# Antibody substitutions against an E. coli HicB family protein

The target is a HicB family protein from Escherichia coli.

Target sequence: MMKTRLLISQASNIITIKGQPAAVTFEADINAFRGKFLNVNGYCDFVATSIEALYREGESALDEWMADCEEDGIALFVKKSKNA

Starting antibody Fv, numbered sequentially along each chain: VH: QVQLQESGPGLVKPSQTLSLTCTVSGGSITDSYYYWSWIRQPPGKGLEWIGVIYSDGSAFYSPSLKSRVSISWDTSKNQFSLKLSSVTPADTAVYYCARSERTSRGTYFGYWGQGTMVTVSS VL: QSALTQPPSVSGTPGQSVTISCAGANNNVGLSNYVSWYQQLPGTAPKLMIYKDSKRPSGIPDRFSGSKSGNTASLTISGLQAEDEADYYCASEISLTTRVFGTGTKLTVL

Computed backbone of the complex, before any changes:
Amino acid sequence: MMKTRLLISQASNIITIKGQPAAVTFEADINAFRGKFLNVNGYCDFVATSIEALYREGESALDEWMADCEEDGIALFVKKSKNA
Amino acid sequence: QVQLQESGPGLVKPSQTLSLTCTVSGGSITDSYYYWSWIRQPPGKGLEWIGVIYSDGSAFYSPSLKSRVSISWDTSKNQFSLKLSSVTPADTAVYYCARSERTSRGTYFGYWGQGTMVTVSS
Amino acid sequence: QSALTQPPSVSGTPGQSVTISCAGANNNVGLSNYVSWYQQLPGTAPKLMIYKDSKRPSGIPDRFSGSKSGNTASLTISGLQAEDEADYYCASEISLTTRVFGTGTKLTVL
Repeated sequence: MMKTRLLISQASNIITIKGQPAAVTFEADINAFRGKFLNVNGYCDFVATSIEALYREGESALDEWMADCEEDGIALFVKKSKNA
Repeated sequence: QVQLQESGPGLVKPSQTLSLTCTVSGGSITDSYYYWSWIRQPPGKGLEWIGVIYSDGSAFYSPSLKSRVSISWDTSKNQFSLKLSSVTPADTAVYYCARSERTSRGTYFGYWGQGTMVTVSS
Repeated sequence: QSALTQPPSVSGTPGQSVTISCAGANNNVGLSNYVSWYQQLPGTAPKLMIYKDSKRPSGIPDRFSGSKSGNTASLTISGLQAEDEADYYCASEISLTTRVFGTGTKLTVL
């Protein structure tokens, strides 16, 4: 089960930035990669023309997300509660 | 304090390429917290966003200008530049460079150059 | 080029409040992206007045306020003064990589 989840993550369009999963798609109309953080309480999307730059843009986007949430008193992430 | 200054020719003939440079002082164009944008304003008309270059050199453009525009940089000179090809009189405008400030849901233009007038005429 | 729609002009007398609206064609302005507002005095570069829908940069008087409800952002200028006569633009992102300005509003102080 654990290795199956890791294989799905490795074989899918999911990357991890500062511990947070982001879905990656290629956006042909802008010739760039788009990242979308999956568990944020809001929108935190980022874009770059290479995968290396996409990781850096994602880190900066998440940093700005966290700063805005702290300033506005908003929870950072959507609670995905399951039975503990 | 960051300052931006546009430079380039004020007169360009139709069908030529318009080239402008923005010189940045008081900050680095490779600072990952900022993006760098070009904006224009035809005489008596509104502001039109042209495009942006990121701190990693990635560039994105207004769809209406995308086929004719490129934005590039020279990090050794702390400059970024606009090229607009195949100009017509409709490209006559004041051209501004600006620093784009980042937020979690978009950007805003915190610092602007003073603008440079470019006239496209025979 | 999609634009944010603003009234072409608004007017007021000194001491009054005026409000300038900014509406998105596909409702993007009210849903996901922050709006910023710019004042442009004649012959000068635009100046940032409001960012992140409602925040004022240091040095901007508190009589300038921004708000957003649904599909429409608003700039309100209370205690109108003669020096407020200018063109005003909103701006936002209509996609991840495309920024757009509003159509612009000429404010006249009567």

Every structure and binding outcome here comes from computation, not experiment.

## Heavy-chain R105D + light-chain L96R

Heavy-chain R105 in CDR-H3 grazes target Y43, while light-chain L96 in CDR-L3 packs against target R34 and D45. In this double mutant, predicted recognition of the target is far poorer than in the starting design, which remains the incumbent, or best design so far.

No reliable pose emerges. Aspartate may be unwelcome on this acidic surface, and arginine may be repelled by target R34, but the two effects cannot be separated.

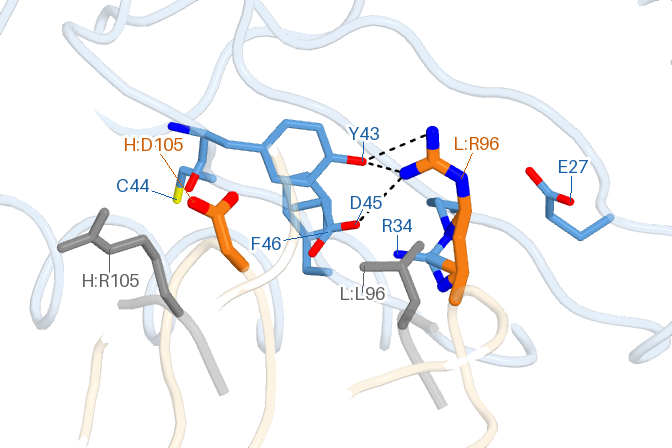
Light-chain L96R and heavy-chain R105D near target R34, Y43 and D45, with old side chains gray, new ones orange and target residues blue. The close-ups each come from a single predicted structure, whose polar contacts are dashed; the text goes by what most predictions agree on, which may be fewer bonds.

## Heavy-chain S32R

S32 in CDR-H1 only brushes target S60. S32R is predicted to improve binding, and this mutant becomes the incumbent.

The arginine forms a salt bridge with target D63, and heavy-chain R102 gains contact with target E64. A long, positive side chain seems to reach acidic groups that serine cannot.

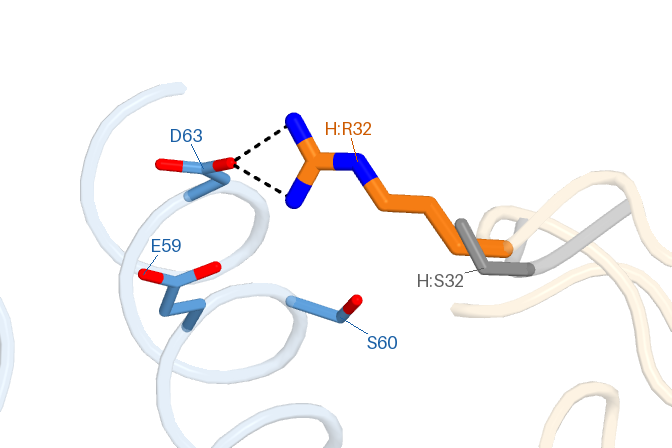
Heavy-chain S32R with target E59, S60 and D63.

## Heavy-chain T103Y + R105F

In CDR-H3, T103 lightly touches target E64 and D68, and R105 now rests against target Y43. The mutant is predicted to associate far less readily than the incumbent and is dropped.

The model finds no dependable pose. Two new rings could crowd the loop, or the lost charge could matter; neither substitution can be singled out.

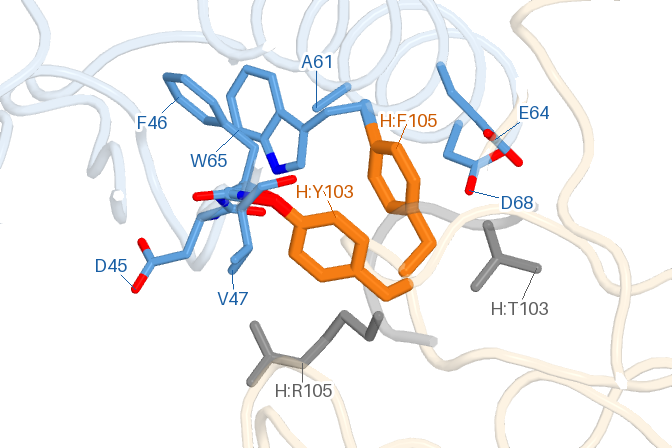
Heavy-chain T103Y and R105F near target D45, E64, W65 and D68.

## Heavy-chain R102Y

R102 in CDR-H3 makes a salt bridge with target E57 and packs against E64. If the binder takes on R102Y, its engagement is expected to be impaired, so arginine stays.

Tyrosine lies against target A61 and E64, and heavy-chain D56 comes up against target E57. The ring's packing apparently cannot replace a charge pair on this acidic helix.

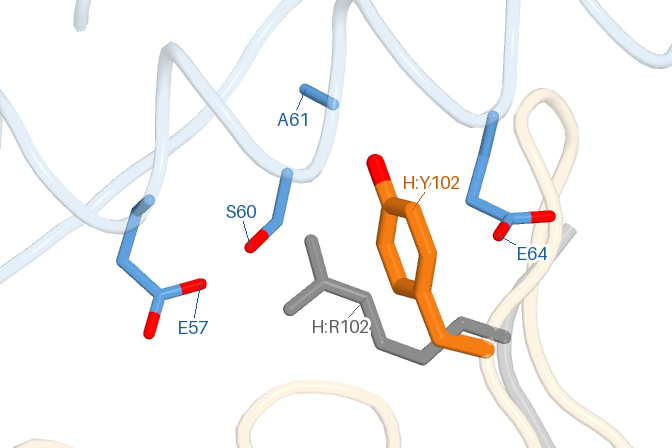
Heavy-chain R102Y with target E57, A61 and E64.

## Heavy-chain R105K

This substitution alters only R105, which leans on target Y43. In predicted binding, R105K leaves the binder on par with the incumbent, and it is not adopted.

Lysine has no lasting target contact, suggesting that the Y43 contact is dispensable here. Keeping the positive charge may be enough.

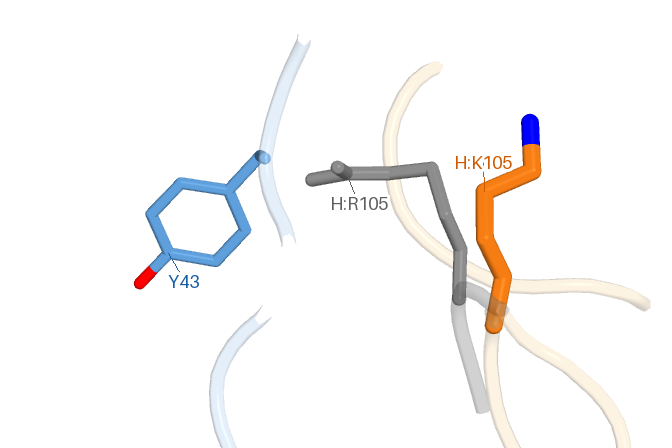
Heavy-chain R105K beside target Y43.

## Heavy-chain Y54F + light-chain E93R

Heavy-chain Y54 in CDR-H2 packs against target V47 and E57, while light-chain E93 in CDR-L3 has no persistent partner. Modelled recognition is far better in this mutant, and both substitutions carry forward.

F54 keeps the same packing, and R93 forms a salt bridge with target D45. Heavy-chain S104 gains contact with target C44 and a backbone-to-backbone hydrogen bond with D45, although heavy-chain R32 loses its bridge to target D63. Turning likely repulsion near D45 into attraction is an appealing explanation, but removing the tyrosine hydroxyl may also contribute.

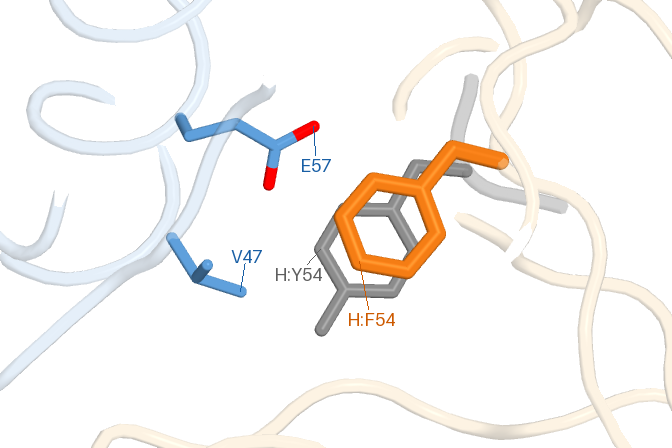
Heavy-chain Y54F with target V47 and E57.

## Light-chain K52Y

K52 in CDR-L2 lies against target D68 and forms a salt bridge with it. K52Y is expected to impair binding severely, so the lysine is kept.

The mutant has no trustworthy pose. Losing the charge pair is a plausible cause, though the ring might also fit badly.

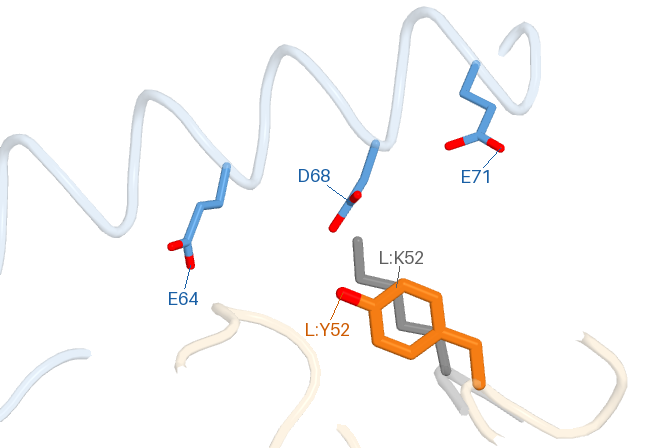
Light-chain K52Y near target E64, D68 and E71.

## Light-chain K55T

K55, also in CDR-L2, forms salt bridges with target E71 and D72. The threonine mutant is predicted to associate far less readily than the incumbent, which stands.

Threonine scarcely reaches target E71. Light-chain K52 picks up a bridge to that residue, but heavy-chain S104 loses its hold on target C44 and D45. A short, neutral side chain seems unable to secure this end of the interface.

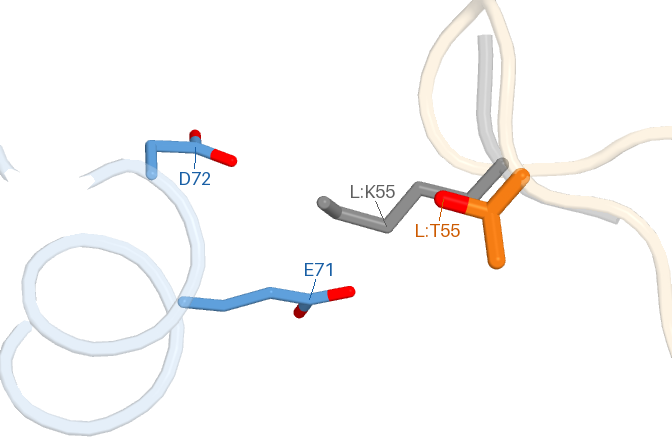
Light-chain K55T with target E71 and D72.

## Light-chain K55Y

Here tyrosine replaces the same lysine, the partner of target E71 and D72. With K55Y, predicted engagement is weakened, and K55 again stays.

Tyrosine hydrogen-bonds to target D72, and light-chain K52 again bridges to target E71. The longer reach may explain why the loss is smaller than with threonine, but both results point to a preference for positive charge.

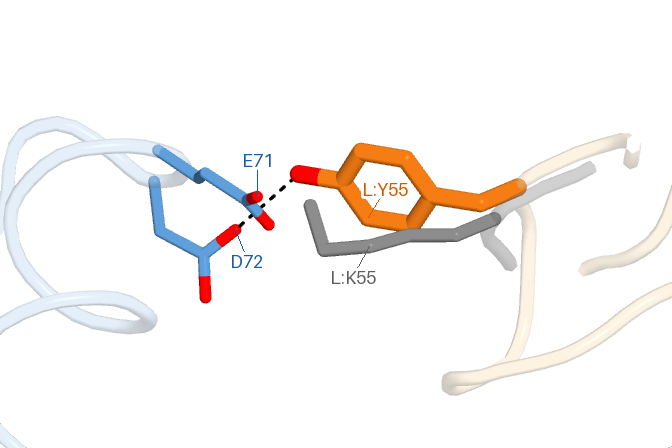
Light-chain K55Y with target E71 and D72.

## Heavy-chain T103W

T103 in CDR-H3 makes only glancing contact with target E64. T103W makes the binder superior in predicted binding, and the mutant takes over as incumbent.

Tryptophan itself just skims target V47, so its own contacts do not explain the gain. Elsewhere on the heavy chain, R32 bridges to target E59, R102 switches from target E57 to D68, and S104 hydrogen-bonds to the backbone of target D45. The bulky ring may work indirectly, by repositioning the loop.

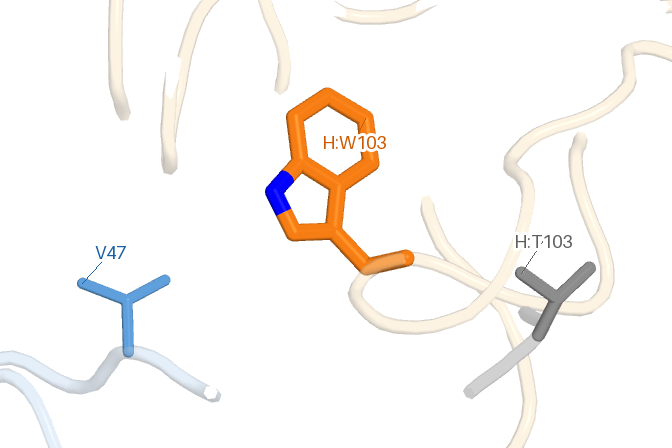
Heavy-chain T103W near target V47, with the old binder laid onto the new pose.

## Heavy-chain D31S

D31 in CDR-H1 has no stable contact with the target. Predicted recognition is intact in the D31S mutant, and the incumbent is unchanged.

Serine finds no partner either. Light-chain L31 gains contact with target W65, while heavy-chain S58 loses its hydrogen bond to target T49. Removing a negative charge away from the contact surface seems to offer little.

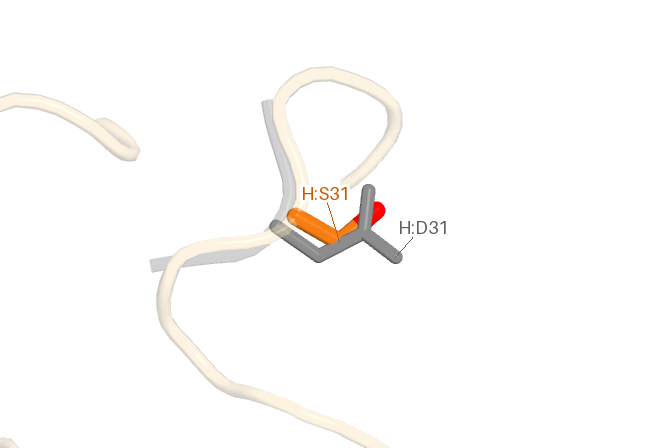
Heavy-chain D31S, with no target residue close enough to draw.

## Heavy-chain D56T + light-chain N33Y

Heavy-chain D56 in CDR-H2 brushes target T49, A53 and R56, while light-chain N33 in CDR-L1 has no consistent contact. Together, the substitutions make little difference to computed binding, and neither is retained.

T56 packs against target R56 and hydrogen-bonds to E57, while light-chain Y33 stays unengaged. Heavy-chain Y33 and Y35 gain contacts with target S60, but light-chain K55 loses its bridge to target E71. Gains and losses may simply cancel.

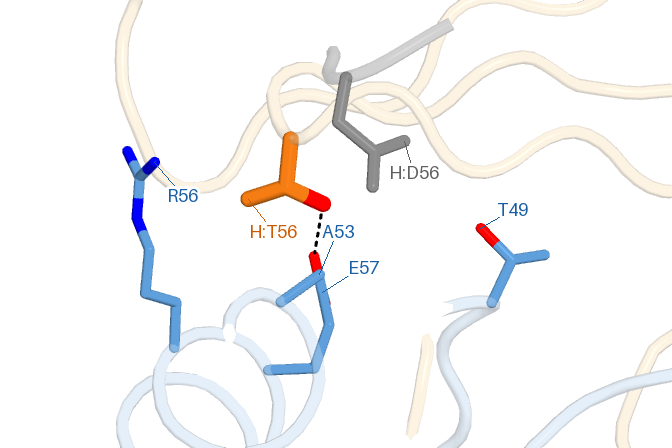
Heavy-chain D56T with target T49, A53, R56 and E57.

## Light-chain L31I

In the incumbent, L31 of CDR-L1 does not touch the target steadily. The mutant is expected to associate about as readily as the incumbent, so leucine remains.

Isoleucine is equally uninvolved, as might be expected for a conservative swap outside the main contacts.

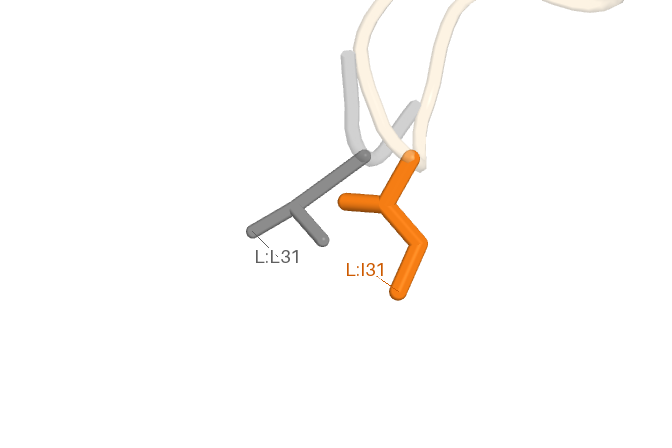
Light-chain L31I, with no target residue near enough to show.

## Heavy-chain F60S + S104P

F60 in CDR-H2 covers target A32, V47 and T49. S104 in CDR-H3 hydrogen-bonds to the backbone of target D45 and packs against F46 and A61. With both substitutions, engagement is predicted to be badly impaired, and the incumbent holds.

No convincing pose is found. Serine gives up a broad hydrophobic surface, while proline lacks hydrogen-bond donors and constrains the loop. Either could be responsible.

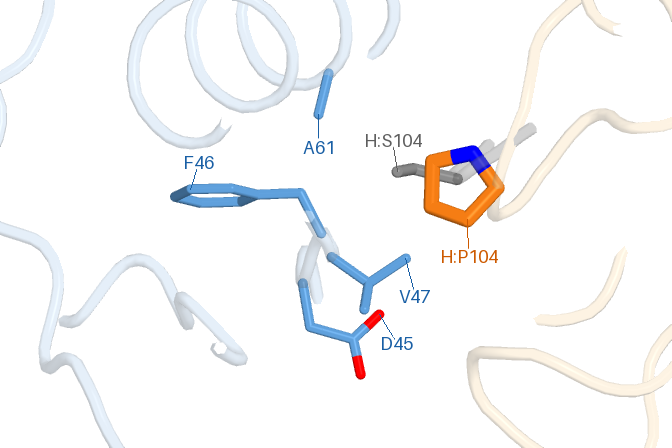
Heavy-chain S104P near target D45, F46, V47 and A61, with the mutant laid onto the earlier design's pose.

## Heavy-chain F60V

This time only F60 changes, at its site over target A32, V47 and T49. In modelled binding, F60V makes the binder far inferior to the incumbent, and it is discarded.

Valine makes no sustained contact, and heavy-chain S104 exchanges target D45 and F46 for a hydrogen bond to E64. Being hydrophobic is apparently not enough: the position seems to need the ring's size and reach.

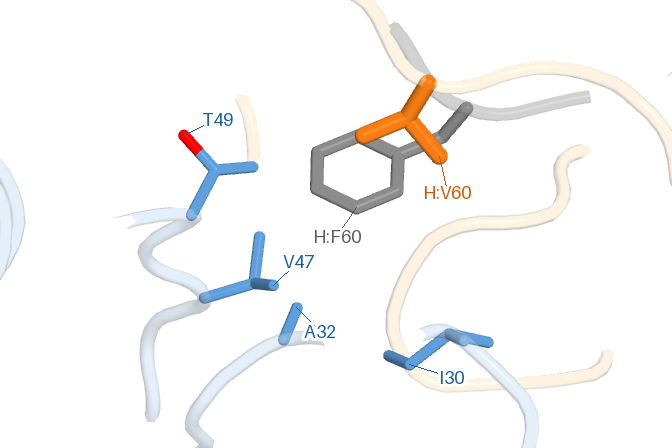
Heavy-chain F60V with target I30, A32, V47 and T49.

## Light-chain L96Y

L96 in CDR-L3 nestles against target R34, D45, F46 and V47. Predicted recognition is poorer in the L96Y mutant, so leucine is retained.

Tyrosine keeps target R34 and V47 but trades D45 and F46 for E27 and I30. Heavy-chain S104 also loses target F46. The larger side chain probably fits less well against this strand.

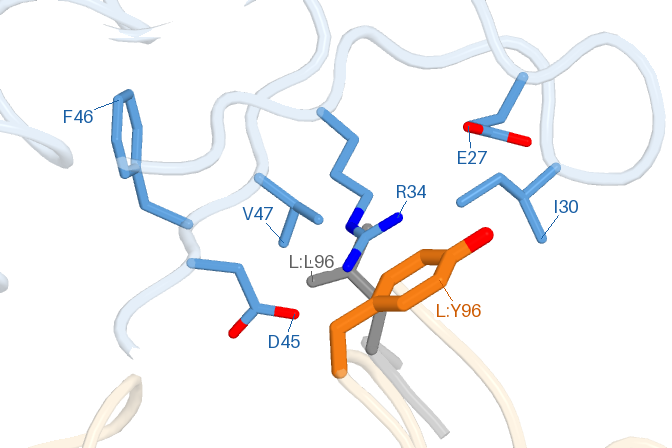
Light-chain L96Y with target E27, I30, R34, D45, F46 and V47.

## The final design

The best design carries heavy-chain S32R + Y54F + T103W and light-chain E93R. It is predicted to bind far better than the start, with a confidently modelled interface.

Final sequence: VH: QVQLQESGPGLVKPSQTLSLTCTVSGGSITDRYYYWSWIRQPPGKGLEWIGVIFSDGSAFYSPSLKSRVSISWDTSKNQFSLKLSSVTPADTAVYYCARSERWSRGTYFGYWGQGTMVTVSS VL: QSALTQPPSVSGTPGQSVTISCAGANNNVGLSNYVSWYQQLPGTAPKLMIYKDSKRPSGIPDRFSGSKSGNTASLTISGLQAEDEADYYCASRISLTTRVFGTGTKLTVL

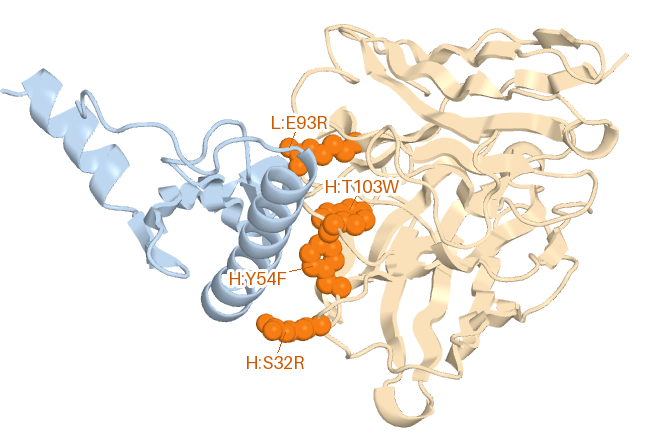
The final complex, with the target pale blue, the binder pale orange and the side chains that differ from the start as orange spheres.

## What this target wants

The predictions favor positive side chains facing the target's acidic residues. Light-chain K52 and K55 pair with target D68 and E71, and heavy-chain R32 and R102 with target E59 and D68. Light-chain R93 pairs with target D45, though it was never tested alone. Heavy-chain R105 also reaches target D68 in the final model, but lysine served about as well earlier.

Around target V47, the models favor well-fitted hydrophobic packing: a large ring at heavy-chain 60, an aromatic at heavy-chain 54 and leucine at light-chain 96. In CDR-H3, they favor tryptophan at 103, perhaps for loop shape, beside a serine at 104 that bonds to the backbone of target D45.

The predictions argue against neutral replacements for light-chain K52, light-chain K55 or heavy-chain R102, against shrinking heavy-chain F60, and against enlarging light-chain L96. The substitutions tried at position 31 of either chain, away from steady contact, offer no predicted gain.